Substitutions in a nanobody designed against a biotin carboxyl carrier protein

The target was the biotin carboxyl carrier protein subunit of an Actinomycetes acetyl-CoA carboxylase.

Target sequence: MTAPMQGTVVKVAVEEGQQVSSGDLIAVLEAMKMENPVTAHKDGTITGLAVEPGAAVTQGTVLAEIKD

Starting nanobody, numbered sequentially like the target: EVQLVESGGGLVQPGGSLRLSCAASGRTSSIFAMAWFRQAPGQEREFVAGIIWFNGNTLYADSVRGRFTNSRDNSKNTLYLQMNSLRAEDTAVYYCAATFKVYPGIPVGPSLYSYWGQGTLVTVSS

Predicted structure:
């Protein structure tokens, strides 16, 4: 699960160990003064949650892993 | 998991006002959108008003635009529906709904919402 663009994390919508489904909200990034939701790409369990609100990210920064 | 509890329903005269509340608990940080639906006897659930939780953007059904106002209190994880200028056709059970799924806009179909409250009855009668 990686950031789709450069920006700042303004919300983390999930916790370590949380079950998610494809399309669920994972985080909100602020980019170009717009808030951009980031979604789960598949069903699974959130592991390795790597960001907090306020974190700066670039395209490709790992936000979390999703384990089947 | 999210639990939703509606309150504030009751009997009101035409032209009157009522404020509904929907208290959310559980994994409320995961909510993308919340909405109010209503169902009159013999009818399908009808979208009333919705909100994107993280930015506050709202959408209203045409039948309630200008009369109803959605709002939120993030500190209480509570969605409100202020209903003004009530009419007999507003009589229904009002449901609060939530979804974690991200859509391009506010989802208006009831099948797009995963979590539902028990409903609160609003009766508009003289």
């Amino acid at each position: 699960m990686t950031a789709p663009m450069q920006g700042t994390v303004v919300k983390v919508a999930v916790e370590e160990g949380q079950q998610v489904s494809s399309g669920d909200l994972i985080a909100v990034l602020e980019a170009m003064k717009m808030e951009n939701p980031v979604t789960a790409h598949k069903d699974g369990t959130i592991t390795g949650l790597a960001v907090e609100p306020g974190a700066a990210v670039t395209q490709g920064t790992v936000l979390a892993e999703i384990k089947d | 998991e999210v639990q939703l509890v509606e309150s504030g329903g009751g009997l009101v005269q035409p032209g009157g006002s009522l404020r509904l509340s929907c208290a959310a608990s559980g994994r409320t940080s995961s909510i993308f959108a919340m909405a109010w639906f209503r169902q009159a006897p013999g009818q399908e659930r009808e979208f009333v008003a919705g909100i994107i939780w993280f930015n506050g953007n709202t959408l209203y059904a045409d039948s309630v635009r200008g009369r109803f106002t959605n709002s939120r209190d993030n500190s209480k994880n509570t969605l409100y529906l202020q209903m003004n200028s009530l009419r007999a056709e507003d009589t229904a059970v009002y449901y609060c709904a939530a979804t974690f799924k991200v859509y391009p806009g506010i989802p208006v179909g009831p099948s797009l919402y995963s979590y539902w409250g028990q409903g609160t009855l609003v009766t508009v009668s003289s």

The structures here were modeled rather than measured, so every effect on binding is a prediction.

The first mutant was W53→S + F54→W, in the nanobody's CDR2. W53 had grazed the target's K11, while F54 lay against its V28, E35 and P37. On a quick pass, the pair was predicted to hurt binding. S53 made no lasting contact, and W54 reached the target's L25 and hydrogen-bonded to E35. Those additions did not explain the decline, and the starting design remained the template, the best design so far.

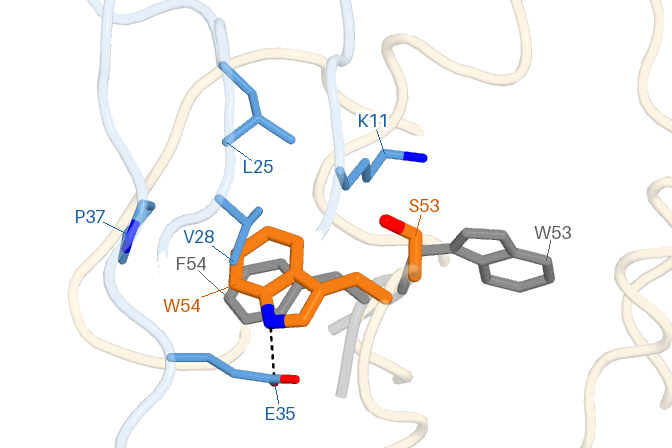
W53→S + F54→W near target K11, L25, V28, E35 and P37, with old side chains gray, new ones orange and target residues blue. Dashes in these pictures mark polar contacts in a single prediction; a bond that most other predictions lack is treated as absent in the text.

Next came S30→N + V102→L. S30, in CDR1, had hydrogen-bonded to the target's Q18 and A13 backbone. V102, in CDR3, had made a backbone hydrogen bond with target G23 and nestled against L25, P37 and T39. According to the prediction, this mutant bound far worse than the template. It had no reliable binding position, perhaps because the larger side chains crowded close-fitting sites.

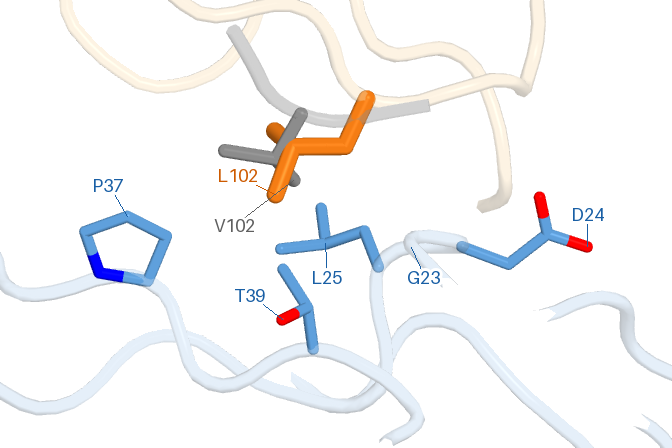
V102→L beside target G23, L25, P37 and T39.

S30→R + F100→L changed the same serine and CDR3's F100, which had rested on the target's D24 and paired backbones with L25. Placed in the template, they shifted predicted binding sharply for the worse. The model could not dock this mutant convincingly. Arginine may have been too long to replace serine's short hydrogen bonds.

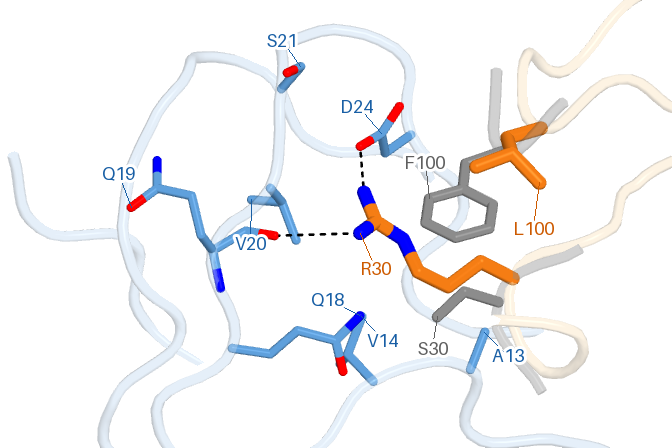
S30→R + F100→L with target A13, Q18 and D24.

N55→D + F100→V altered a CDR2 residue that had brushed target E35, along with the ring over D24. The pair seemed to hurt modeled binding badly, leaving no dependable structure. Aspartate could have repelled E35, and valine offered less surface than phenylalanine.

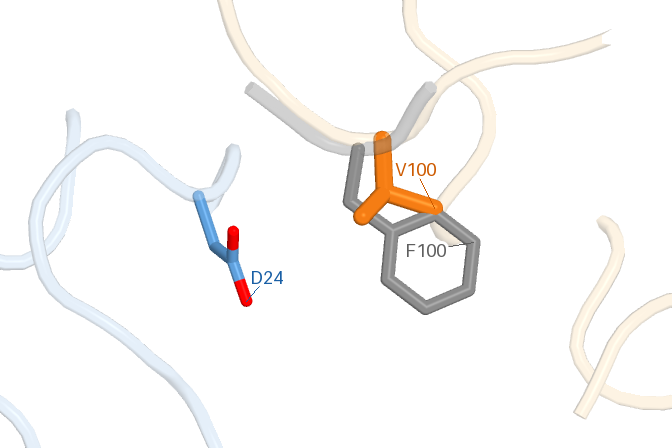
F100→V next to target D24.

S30→N + F100→L revisited the serine bonded to target A13 and Q18 and the ring on D24. This mutant was predicted to bind much worse than the template, with its placement uncertain. Every S30 replacement had now fared badly, though never alone.

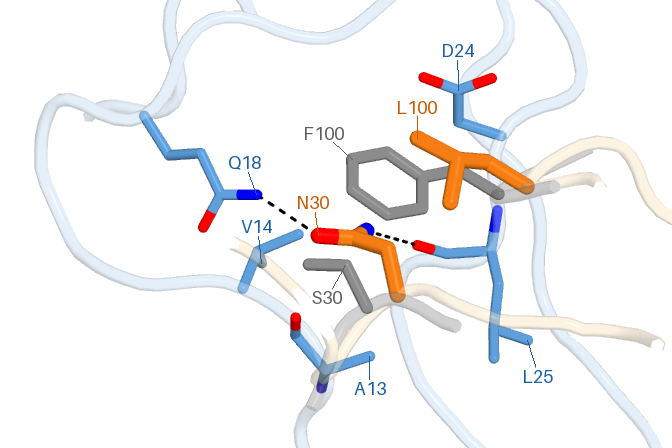
S30→N + F100→L among target A13, Q18, D24 and L25.

In I31→L + F54→W, the CDR1 isoleucine had only skimmed target K11 and L25, while F54 had covered V28, E35 and P37. Together the substitutions shifted computed binding very unfavorably, and no clear arrangement emerged. W54 had still docked in the first mutant, so suspicion fell on I31→L, which might have disturbed the loop's shape.

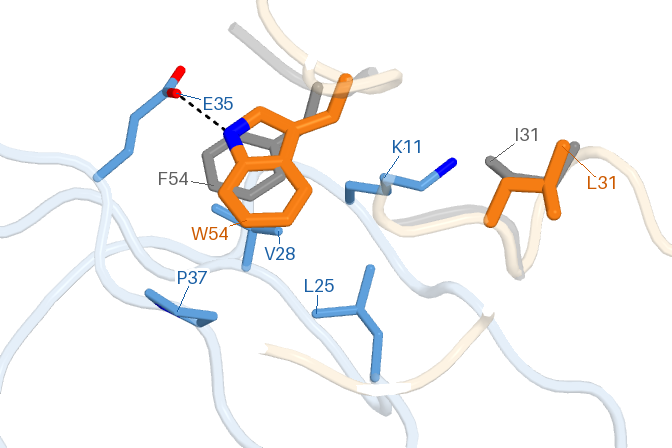
I31→L + F54→W near target K11, L25, V28, E35 and P37.

S29→V + F100→P changed two residues whose backbones had hydrogen-bonded to the target, at K11 and L25 respectively. A quick pass predicted a large loss of binding, with no trustworthy complex. Proline lacks a backbone NH and restricts loop geometry, so it plausibly disrupted the pairing with L25.

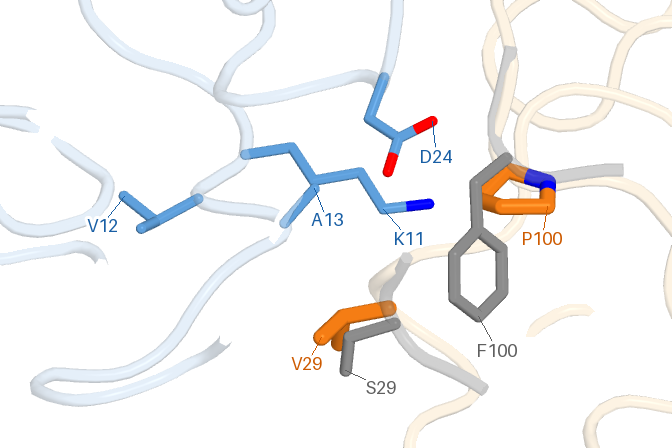
S29→V + F100→P with target K11, A13 and D24.

F54→V + F100→W replaced the ring on target V28, E35 and P37 and the ring on D24. According to the prediction, binding was far weaker than the template's, and the nanobody's position was unresolved. Valine may have been too small for its patch, or tryptophan too bulky for its own.

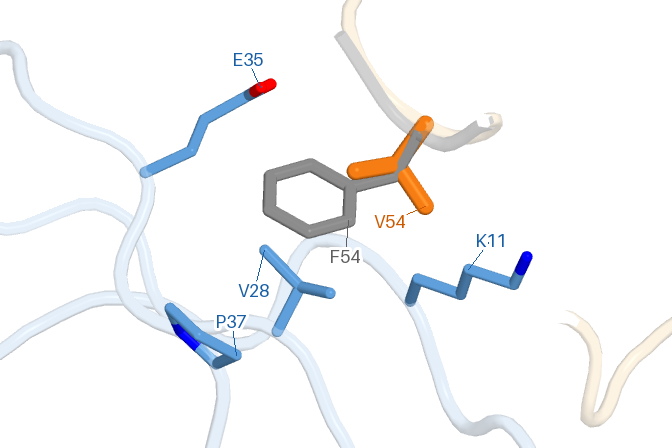
F54→V, overlaid on the template's pose, with target V28, E35 and P37.

I31→L + F54→L put leucine at both the light contact with target K11 and L25 and the broader one with V28, E35 and P37. In the template, they lowered predicted binding steeply, and no credible fit was found. Keeping both positions hydrophobic was apparently not enough.

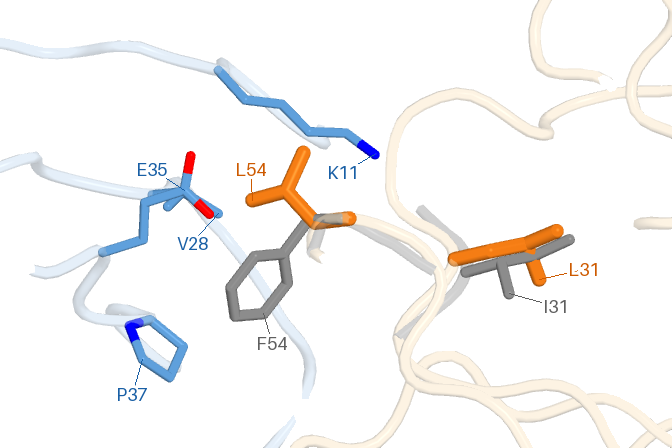
I31→L + F54→L, overlaid on the template's pose, near target K11, V28, E35 and P37.

I31→L + F100→Y combined that isoleucine, at the edge of target K11 and L25, with the ring against D24. The pair seemed very damaging to modeled binding and gave no settled pose. Tyrosine added only a hydroxyl, and all three I31→L mutants had behaved alike, hinting that isoleucine's branching mattered.

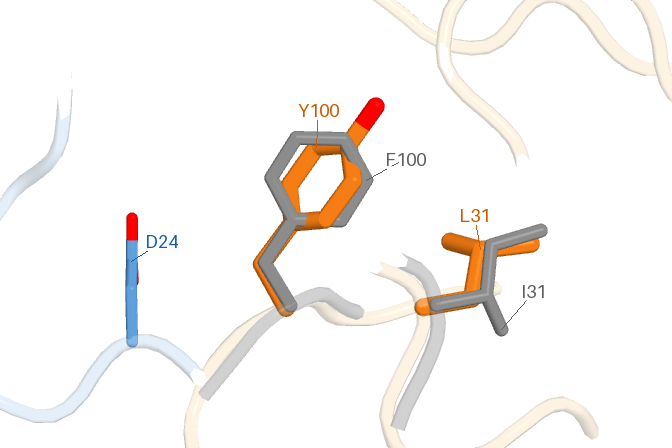
I31→L + F100→Y, shown with target D24.

Then came S29→A + K101→R. S29 had held target K11 through its backbone, while CDR3's K101 had hydrogen-bonded to the target's S22 backbone and formed a salt bridge with D24. This mutant was predicted to bind better and became the template. A29 kept the backbone bond, which needed no hydroxyl. R101 kept the S22 bond and lay against G23, giving up the salt bridge. Arginine's flat end may have suited the exposed surface at glycine, though either substitution could have supplied the gain.

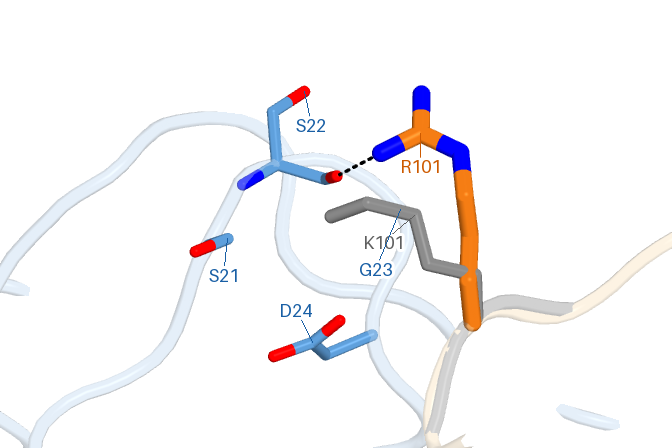
K101→R beside target S22, G23 and D24.

F100→L + V102→A trimmed the side chains resting on target D24 and on L25, P37 and T39. Placed in the new template, they shifted predicted binding strongly downward. Both backbone hydrogen bonds survived, but the side-chain packing vanished at both positions, suggesting that backbone pairing alone was insufficient.

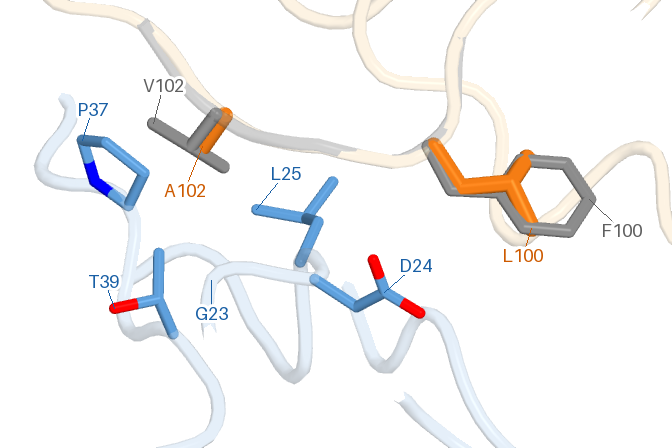
F100→L + V102→A against target D24, L25, P37 and T39.

R101→N + V102→M changed the arginine at target S22 and G23 and the valine against L25, P37 and T39. On a quick pass, computed binding fell severely, and the docking was unreliable. Asparagine lacked arginine's reach and charge, while flexible methionine may have fitted poorly where compact valine had sat.

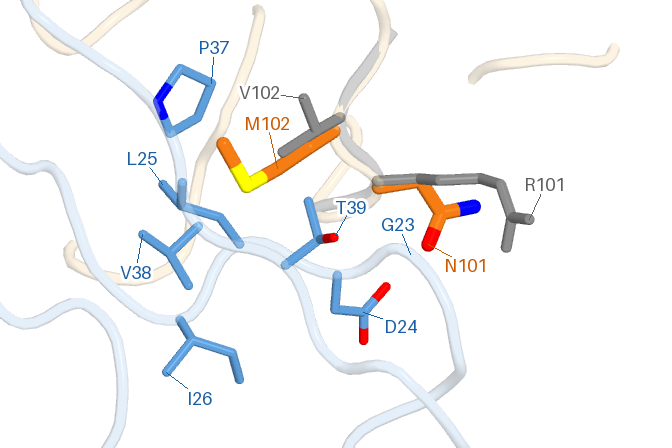
R101→N + V102→M, overlaid on the template's pose, with target G23, L25, P37 and T39.

N55→H + R101→N altered the faint contact with target E35 and the arginine at S22 and G23. According to the prediction, this mutant bound far worse than the template, with no well-defined complex. The recurrence of N101 suggested a need for a long, basic side chain there, although H55 could have contributed.

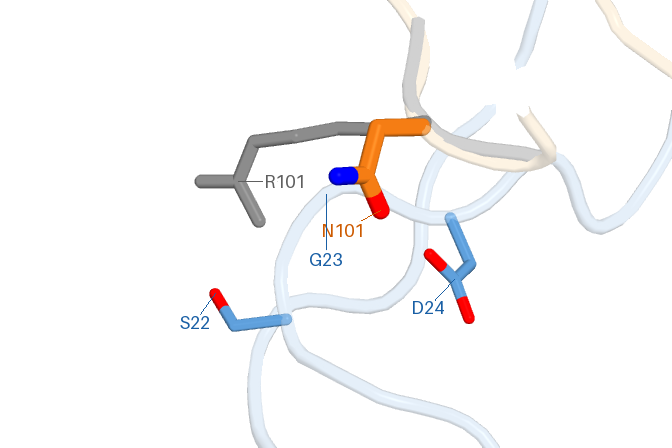
R101→N, overlaid on the template's pose, near target S22, G23 and D24.

W53→E + L112→Q changed a CDR2 and a CDR3 residue, neither in steady contact with the target in this template. The pair shifted predicted binding favorably and was carried forward. The new residues made no steady contact either, so the interface offered no explanation. Swapping hydrophobic side chains for polar ones may have influenced the loops indirectly.

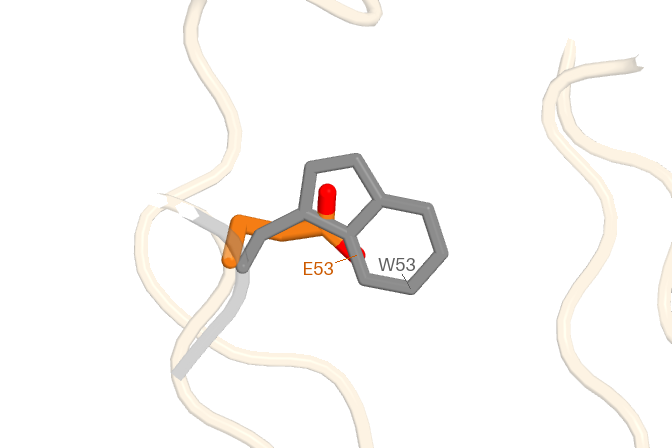
W53→E, with no target residue close enough to be drawn.

F100→L + R101→K replaced the ring on target D24 and the arginine at S22 and G23. The pair seemed to hurt modeled binding. K101 restored the salt bridge to D24, but packing on D24 and G23 disappeared, as did a salt bridge between the nanobody's R27 and target E15. The decline was milder than with F100→L + V102→A on the previous template, hinting that valine had mattered there.

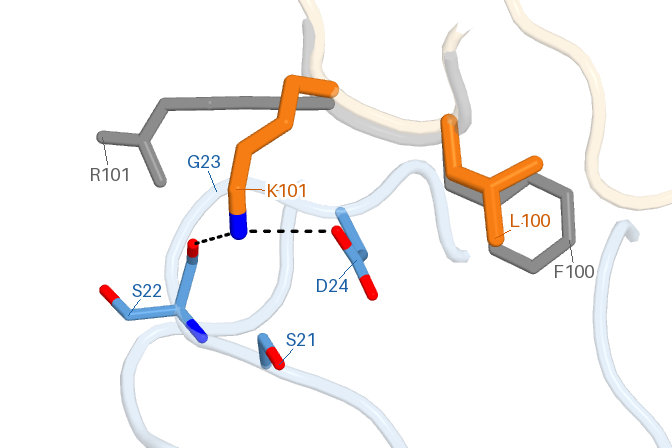
F100→L + R101→K beside target S22, G23 and D24.

A29→P + R101→K changed the alanine bonded to target K11 and, again, the arginine at S22 and G23. This mutant was predicted to bind worse than the template. P29 kept the backbone bond, while K101 touched S22 and G23 and bridged to D24, so lost contacts were not the explanation. Both returns to lysine had ranked lower, consistent with a preference for arginine, though neither isolated it.

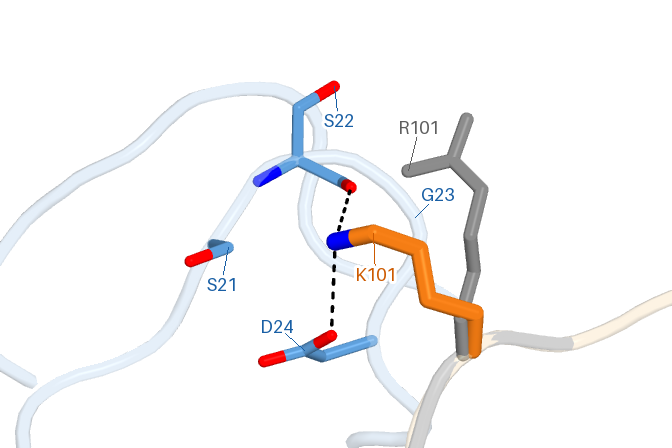
R101→K with target S22, G23 and D24.

The best design carried S29→A + W53→E + K101→R + L112→Q. It was predicted to bind far better than the starting nanobody, with a confidently modeled interface.

Final sequence: EVQLVESGGGLVQPGGSLRLSCAASGRTASIFAMAWFRQAPGQEREFVAGIIEFNGNTLYADSVRGRFTNSRDNSKNTLYLQMNSLRAEDTAVYYCAATFRVYPGIPVGPSQYSYWGQGTLVTVSS

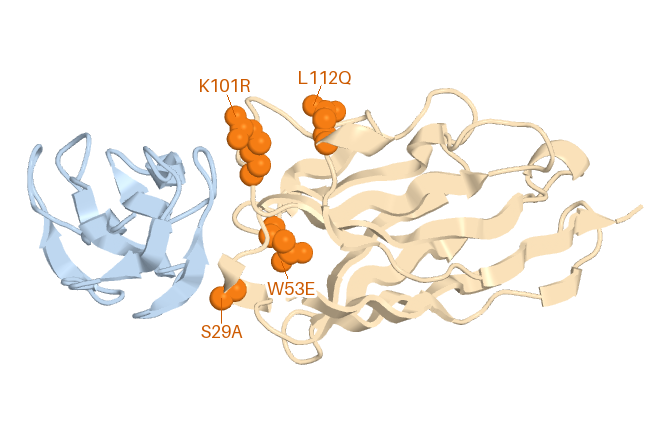
The final complex, with the target pale blue, the nanobody pale orange and the changed side chains as orange spheres.

Against this target, the predictions favored a CDR3 that paired its backbone with the target's G23 and L25 and added close side-chain packing. That meant phenylalanine at nanobody position 100 over D24, a long basic residue at 101, probably arginine, reaching S22 and G23, and compact valine at 102 against L25, P37 and T39. In CDR2, they favored F54 on the target's V28, E35 and P37. In CDR1, the best design used R27 to engage target E15 and Q18, a small residue at 29 with its backbone bonded to K11, and S30 to hydrogen-bond with A13 and Q18. Polar residues suited the noncontacting positions 53 and 112, at least as the pair E53 and Q112.

The predictions argued against resizing the nanobody's S30, F54, F100 or V102, shortening 101 to asparagine, or assuming that lightly touching I31 and N55 were free to change. Because substitutions always came in pairs, each of these preferences remained an inference.